Engineer: What is the target, and where is the site?

Analyst: It is the divalent-cation tolerance protein CutA from Zetaproteobacteria. The site lies mainly on two of its helices and the adjoining loops. Every structure and binding effect discussed here is predicted, not measured.

Engineer: The target sequence is: MVKICVIKTSVRSIEQADMLADGLVAAGIAACVQIFGPGMSVYRWQGRVEQEQEFYLTIKTSTELCKVVVDWLTESHPYDTPEIIWAEYQASDVYADWLAGAVKLDF

The starting design, a 71-residue minibinder, is: QSPFERELERWAERQLRRFLERMGLTEEEAASAPPRPGGISLPQFLELRDRGMRAMRRLHERAEERERRAQ

Here is the predicted structure of the unmutated complex.
């Protein structure tokens, strides 16, 4: 059973999403980043329900690189309090094999 | 200049190029242009790029330090 790490975050603009996605792949710490949007985020903040347009990133990497990606996002993210959440997913053998070859191992 | 620094510079140049292409402007035009609707200005973009570059350098330094310790 091969597991991968999937990390999710969001940003305000397509420009920010594009730069984070390219940076993660170029640094060799993500195999794939999917960008979705524009979308609507709805949340409670200081007693009010807020609505904001966002772009959402789904980042695929190895379980070994998960913390490395989280640390990179924490430093690079445009928000002061960014959403950075993750989970381990089961992956098909073919996809997991491709992903392992697409990321760097020596961080 | 090290191989890492060359790669980082290429990444940085690619980010600026893609940003300008999305705006449909030259760098000189973008320097004083308002952002696209829902977008960010060139100065805001450059700040984000600088943060990304610093994060990449820290990642690289961490990898180098780990290598030195293994010796």
């Amino acid at each position: 059973m091969v597991k991968i790490c999937v990390i999710k975050t969001s940003v305000r603009s397509i420009e920010q999403a594009d730069m984070l996605a390219d940076g993660l792949v170029a640094a060799g710490i993500a195999a794939c980043v999917q960008i979705f949007g524009p979308g609507m985020s709805v949340y409670r903040w200081q007693g009010r329900v807020e609505q904001e347009q966002e772009f959402y990133l789904t980042i695929k990497t190895s379980t070994e690189l998960c913390k490395v990606v989280v640390d990179w996002l924490t430093e690079s993210h445009p928000y002061d309090t960014p959403e950075i959440i993750w989970a381990e997913y089961q992956a098909s053998d073919v996809y997991a094999d491709w992903l392992a070859g697409a990321v760097k191992l020596d961080f | 200049q090290s191989p890492f620094e060359r790669e980082l510079e290429r990444w940085a140049e690619r980010q600026l190029r893609r940003f300008l292409e999305r705006m449909g402007l030259t760098e000189e035009e973008a320097a004083s242009a308002p952002p696209r609707p829902g977008g960010i200005s060139l100065p805001q973009f450059l700040e984000l790029r600088d943060r990304g570059m610093r994060a990449m350098r820290r990642l690289h330094e961490r990898a180098e330090e780990r290598e030195r310790r293994a010796q």

How do they meet?

Analyst: The binder's first helix faces the target's Glu15, Asp18, Met19 and Asp22. Its third helix runs from the target's Met19 past Trp72 and Glu75 to Phe107. Each trial is compared with the parent sequence, meaning the best design so far.

Engineer: Is Ala55Lys predicted to be good or bad for binding?

Analyst: Very bad. The binder's Ala55, in the third helix, rests against the target's Trp72 and Glu75. Lysine keeps both and adds a salt bridge to Glu75, but the binder's Leu48 loses the target's Pro78, and its Arg51 loses a hydrogen bond to the His77 backbone. The longer side chain may displace the helix, despite new contacts near the target's tail.

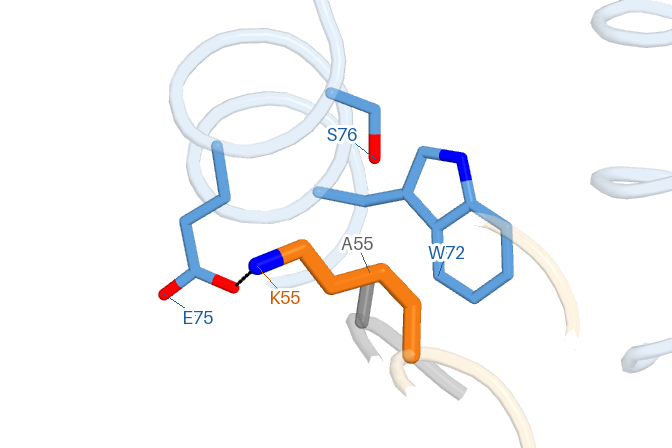
Ala55Lys beside the target's Trp72, Glu75 and Ser76, with the old side chain gray, the new one orange and target residues blue. Throughout, dashed lines are the polar contacts of just the one model drawn; only those that persist from model to model count as bonds in the text.

Engineer: In short, what is the expected effect of Arg22Lys?

Analyst: Essentially none is expected. At this first-helix position, both side chains touch the target's Ile14 and form a salt bridge with its Asp18, though lysine gives up Glu15. Either positive residue seems adequate, and the parent sequence stays.

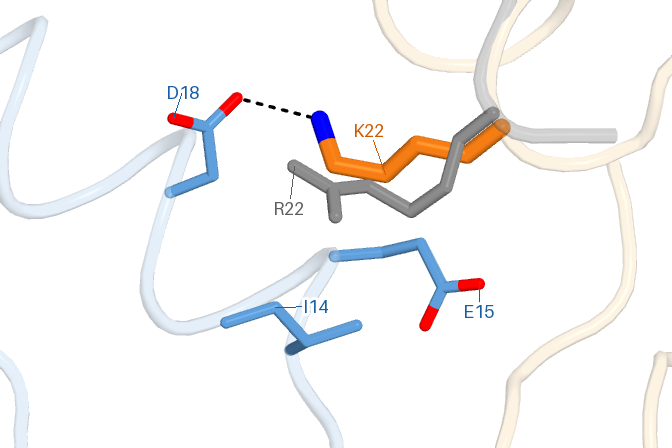
Arg22Lys with the target's Ile14, Glu15 and Asp18.

Engineer: Does Leu59Asn make the binder less effective?

Analyst: Yes, far less in the prediction. The binder's Leu59, in the third helix, nestles against the target's Ile29 and Phe107. Asparagine only grazes the target's Ile29 and Val68, and its polar amide is probably a poor match for such greasy surroundings.

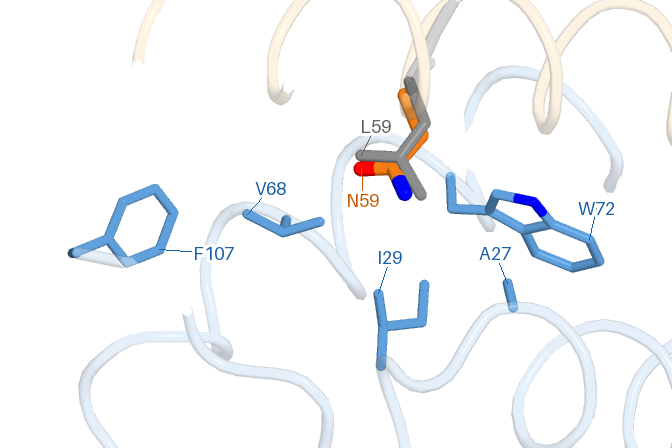
Leu59Asn among the target's Ile29, Val68, Trp72 and Phe107.

Engineer: And Leu59Phe, good or bad?

Analyst: Very bad for predicted binding. The ring keeps the target's Phe107 but leaves Ile29, lying against Asp71 and Trp72 instead. Being hydrophobic is apparently not enough, and the spot may need leucine's branched shape.

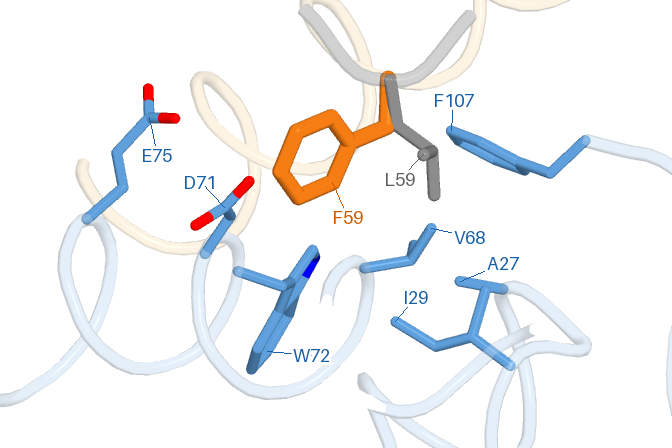
Leu59Phe with the target's Ile29, Asp71, Trp72 and Phe107.

Engineer: What should I expect from Gln15Phe+Met56Leu?

Analyst: Much weaker predicted binding. In the parent sequence, the first helix's Gln15 touches the target's Met19 and hydrogen-bonds to its Asp22, while the third helix's Met56 lies on the target's Gly23 and Trp72. The edited binder has no reliable modelled placement. Phenylalanine cannot make that hydrogen bond, but either edit could be responsible.

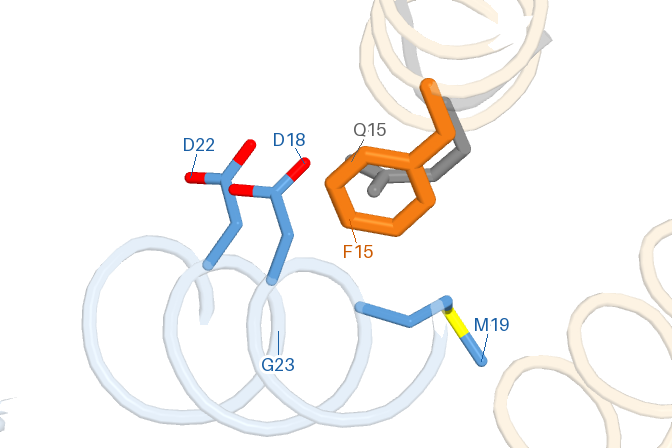
Gln15Phe near the target's Asp18, Met19, Asp22 and Gly23.

Engineer: Is the binder less effective with Leu59Ala?

Analyst: Yes, it is predicted to be much less effective. Alanine still touches the target's Phe107 but no longer reaches Ile29, probably leaving a gap. A new hydrogen bond from the binder's Trp11 to the target's Asp22 does not compensate.

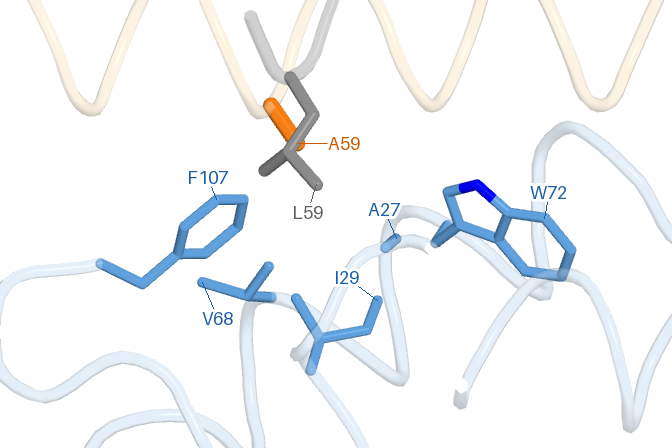
Leu59Ala with the target's Ile29, Trp72 and Phe107.

Engineer: Good or bad for binding: Ile40Phe+Arg49Leu?

Analyst: Very bad, as modelled. The binder's Ile40, in a loop, sits against the target's Glu15 and Gln16, and its Arg49, in the third helix, lies along the target's Met19. With both replaced, no trustworthy arrangement of the complex emerges, so there are no new contacts to explain the loss or divide the blame.

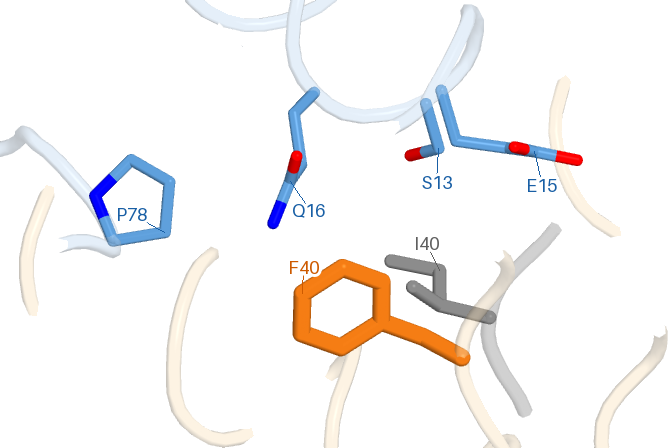
Ile40Phe near the target's Ser13, Glu15, Gln16 and Pro78.

Engineer: Briefly, what does Leu48His do?

Analyst: It is expected to enhance binding. The binder's Leu48, in the third helix, contacts the target's Gln16, Met19 and Pro78. Histidine keeps them all, adds Leu20 and hydrogen-bonds to the backbone of Ser76, while nearby contacts shift a little. A compact ring that offers both packing and a polar nitrogen seems to suit this partly polar niche. His48 joins the parent sequence.

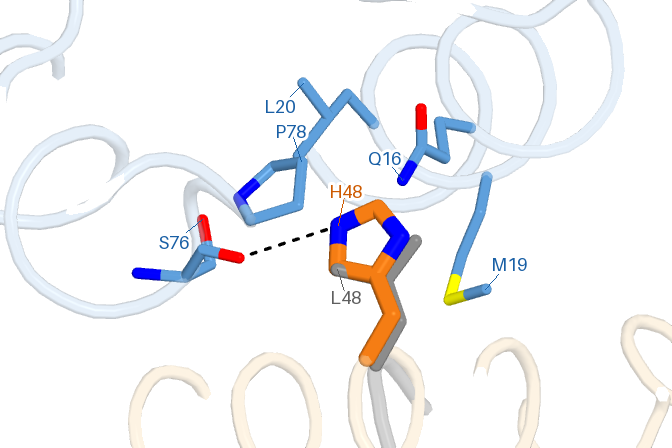
Leu48His among the target's Gln16, Met19, Leu20, Ser76 and Pro78.

Engineer: Does Arg51Lys weaken the binder?

Analyst: No, it is predicted to be about equally effective. From the third helix, either side chain leans on the target's Ser76 and donates a hydrogen bond to its His77 backbone. Lysine appears to do the same job, and the parent sequence keeps arginine.

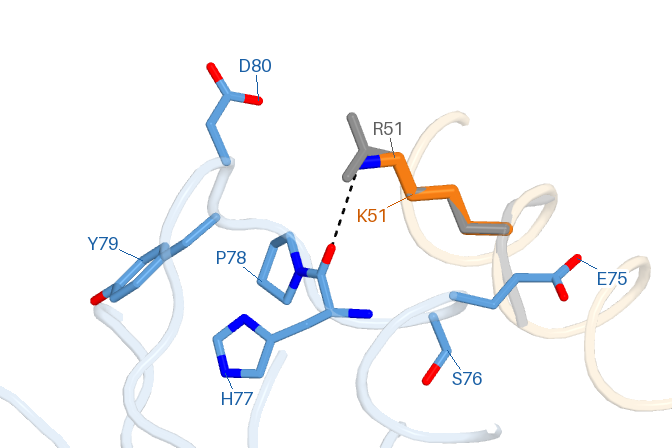
Arg51Lys beside the target's Glu75, Ser76, His77 and Pro78.

Engineer: Is His48Arg good or bad?

Analyst: Very bad in the prediction. Histidine's packing around the target's Met19 and Leu20 and its bond to Ser76 give way to a complex that cannot be placed with confidence. Arginine can donate hydrogen bonds too, but it may be too long, or too strongly charged, for a niche that accepts leucine and histidine.

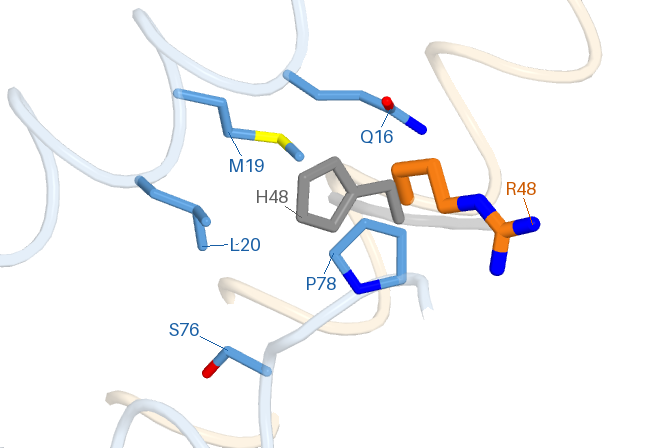
His48Arg with the target's Gln16, Met19, Leu20, Ser76 and Pro78.

Engineer: What is the expected effect of Gly52Val?

Analyst: Stronger predicted binding. The binder's Gly52, in the third helix, hardly reaches the target's Trp72 and Ser76. Valine fits against the target's Met19 and Trp72, probably filling empty space between hydrophobic side chains. Although the binder's Ala55 loses the target's Glu75 and its Met56 loses Ala27, Val52 is carried forward with His48.

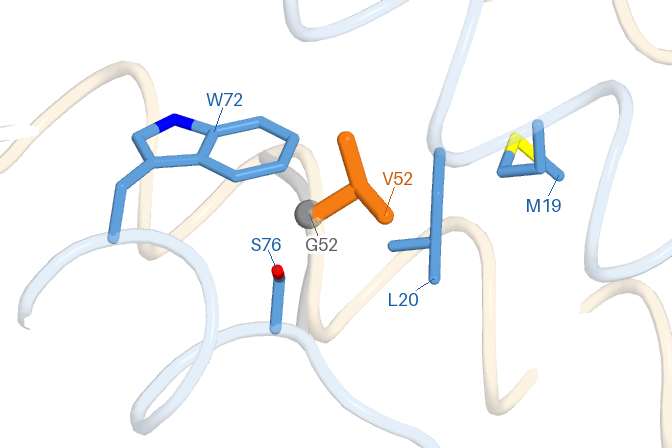
Gly52Val among the target's Met19, Leu20, Trp72 and Ser76.

Engineer: Does Ala63Leu+Glu67Arg make the binder less effective?

Analyst: No, predicted binding is about the same. Both positions lie late in the third helix. Leucine keeps alanine's contact with the target's Phe107 and adds Lys104, while neither glutamate nor arginine at 67 holds a lasting contact here. The parent sequence is unchanged.

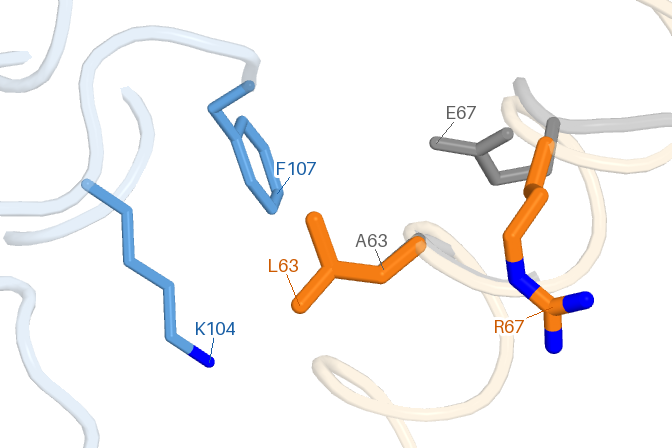
Ala63Leu+Glu67Arg with the target's Lys104 and Phe107.

Engineer: Good or bad: Met56Ser+Ala63Tyr?

Analyst: Neither, by the prediction. Serine trades methionine's packing against the target's Gly23 and Trp72 for a hydrogen bond to Trp72. Tyrosine touches the target's Phe107, as alanine does. Both positions may be tolerant, or the effects may cancel, and neither edit is kept.

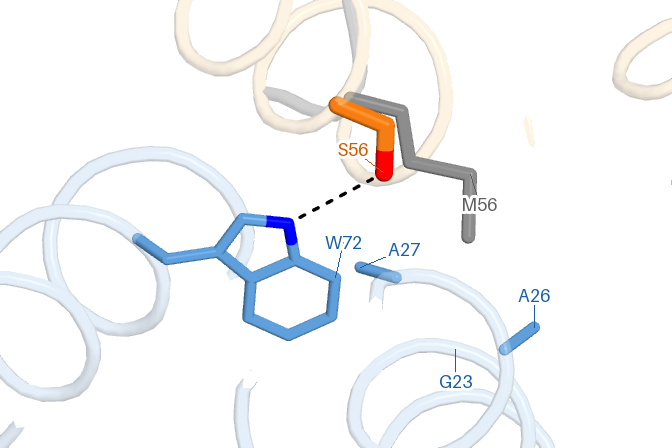
Met56Ser near the target's Gly23, Ala26, Ala27 and Trp72.

Engineer: What is the short answer on Arg18Ile+Leu59Trp?

Analyst: It is expected to diminish binding. The first helix's Arg18 forms salt bridges with the target's Asp18 and Asp22, whereas isoleucine finds no stable partner. Tryptophan keeps the target's Ile29 and reaches Leu65, Val68 and Leu105, but gives up the Trp72 and Phe107 that leucine touches in this parent sequence. The lost charge pairing, the altered fit or both could account for the decline.

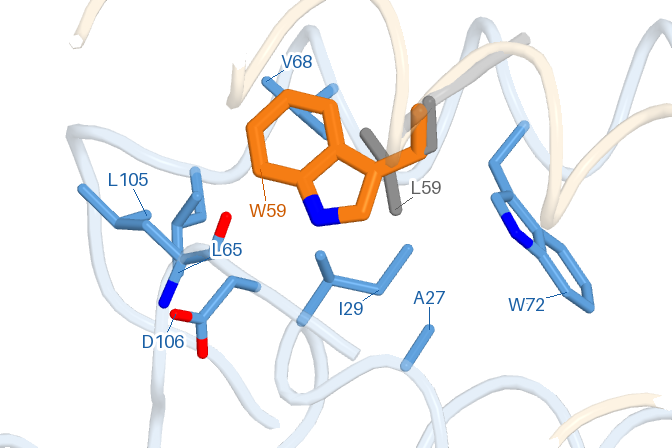
Leu59Trp among the target's Ile29, Leu65, Val68, Trp72 and Leu105.

Engineer: Is the binder less effective with Phe19Ser+Ala55Leu?

Analyst: Yes, far less, as computed. The first helix's Phe19 lies against the target's Glu15, which serine scarcely touches. Leucine at 55 extends from the target's Trp72 to Glu75 and Ser76, yet the binder's neighboring Met56 loses Gly23 and Trp72, and its Arg22 loses Glu15. Crowding at 55 would agree with the lysine result, though the missing ring may matter too.

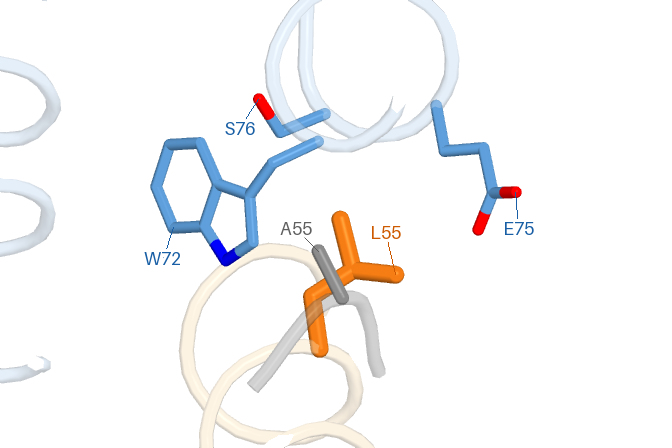
Ala55Leu beside the target's Trp72, Glu75 and Ser76.

Engineer: Is Ala63Leu alone good or bad?

Analyst: Neither, for predicted binding. Leucine touches the target's Leu105 in place of Phe107, and Phe107 gains the binder's Phe4 while losing packing from its Arg66. Contacts seem to be reshuffled without net benefit, so alanine stays.

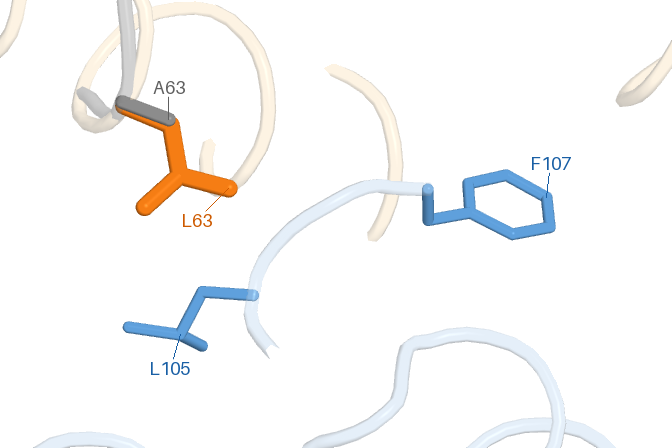
Ala63Leu with the target's Leu105 and Phe107.

Engineer: What is expected of Arg51Lys now that Val52 is next to it?

Analyst: Again, no real effect is expected. Lysine preserves arginine's contact with the target's Ser76 and its bond to the His77 backbone, and the binder's Ala55 regains the target's Glu75. The parent sequence stays as it is.

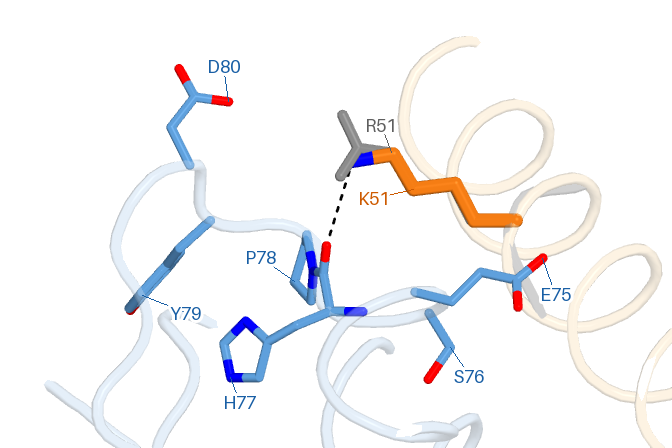
Arg51Lys with the target's Glu75, Ser76, His77 and Pro78.

Engineer: Does Trp11Phe+Glu67Arg make the binder less effective?

Analyst: No, it is predicted to be more effective. In the first helix, phenylalanine keeps tryptophan's contacts with the target's Met19 and Gly23 and adds Asp22, while the binder's Gln15 gains a hydrogen bond to the target's Asp18. Arg67 forms a salt bridge with the target's Asp106, where glutamate has no steady partner. The smaller ring may seat the helix better, but it is never tried alone, and Arg67 makes no such bridge when paired with Ala63Leu. Credit belongs to the pair, and both edits are kept.

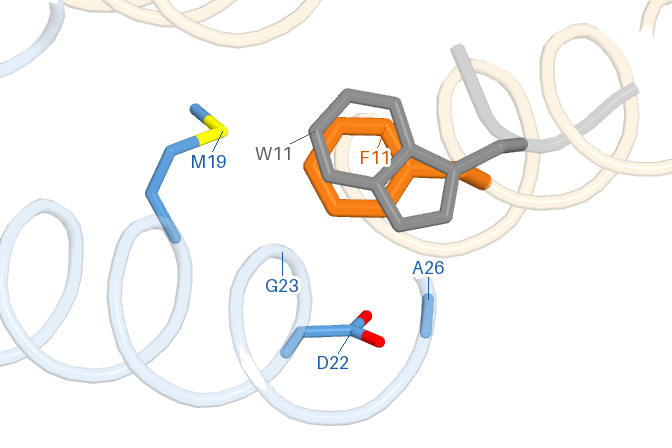
Trp11Phe near the target's Met19, Asp22, Gly23 and Ala26.

Engineer: Which design is best overall?

Analyst: The one carrying Trp11Phe+Leu48His+Gly52Val+Glu67Arg. It is predicted to bind far better than the start, with a confidently modelled interface.

Its sequence is: QSPFERELERFAERQLRRFLERMGLTEEEAASAPPRPGGISLPQFLEHRDRVMRAMRRLHERAEERRRRAQ

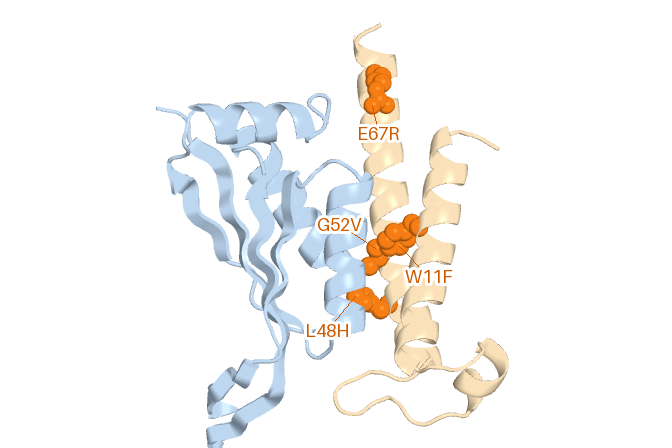
The whole final complex, with the target pale blue, the binder pale orange and the side chains that differ from the start as orange spheres.

Engineer: What does this target want from a binder?

Analyst: The predictions favor closely fitted side chains around the target's Met19 and Trp72. On the binder, that means histidine at 48, packing while bonding to the target's backbone, valine at 52 and a small alanine at 55. Leucine at 59 spans the target's Ile29, Trp72 and Phe107, and every design replacing it fares worse. The favored design also lays Phe11 over the target's Met19 and Gly23, and Phe19 against its Glu15.

Around that core, it meets the target's acids with positive charge: binder arginines 14, 18 and 22 face Asp18 and Asp22, Arg36 faces Glu15, Arg58 and Arg62 face Glu75, and Arg67 faces Asp106. Most of these pairings are not tested singly. Lysine serves about as well at binder positions 22 and 51, and extra bulk at 63 brings no evident gain.

The predictions argue against arginine at 48, longer side chains at 55, and polar, tiny or aromatic replacements at 59. Paired edits also suggest caution about removing the binder's Gln15, Arg18 or Phe19, or changing Ile40 and Arg49 together. An added contact, even a salt bridge, seems to help only when the surrounding fit survives.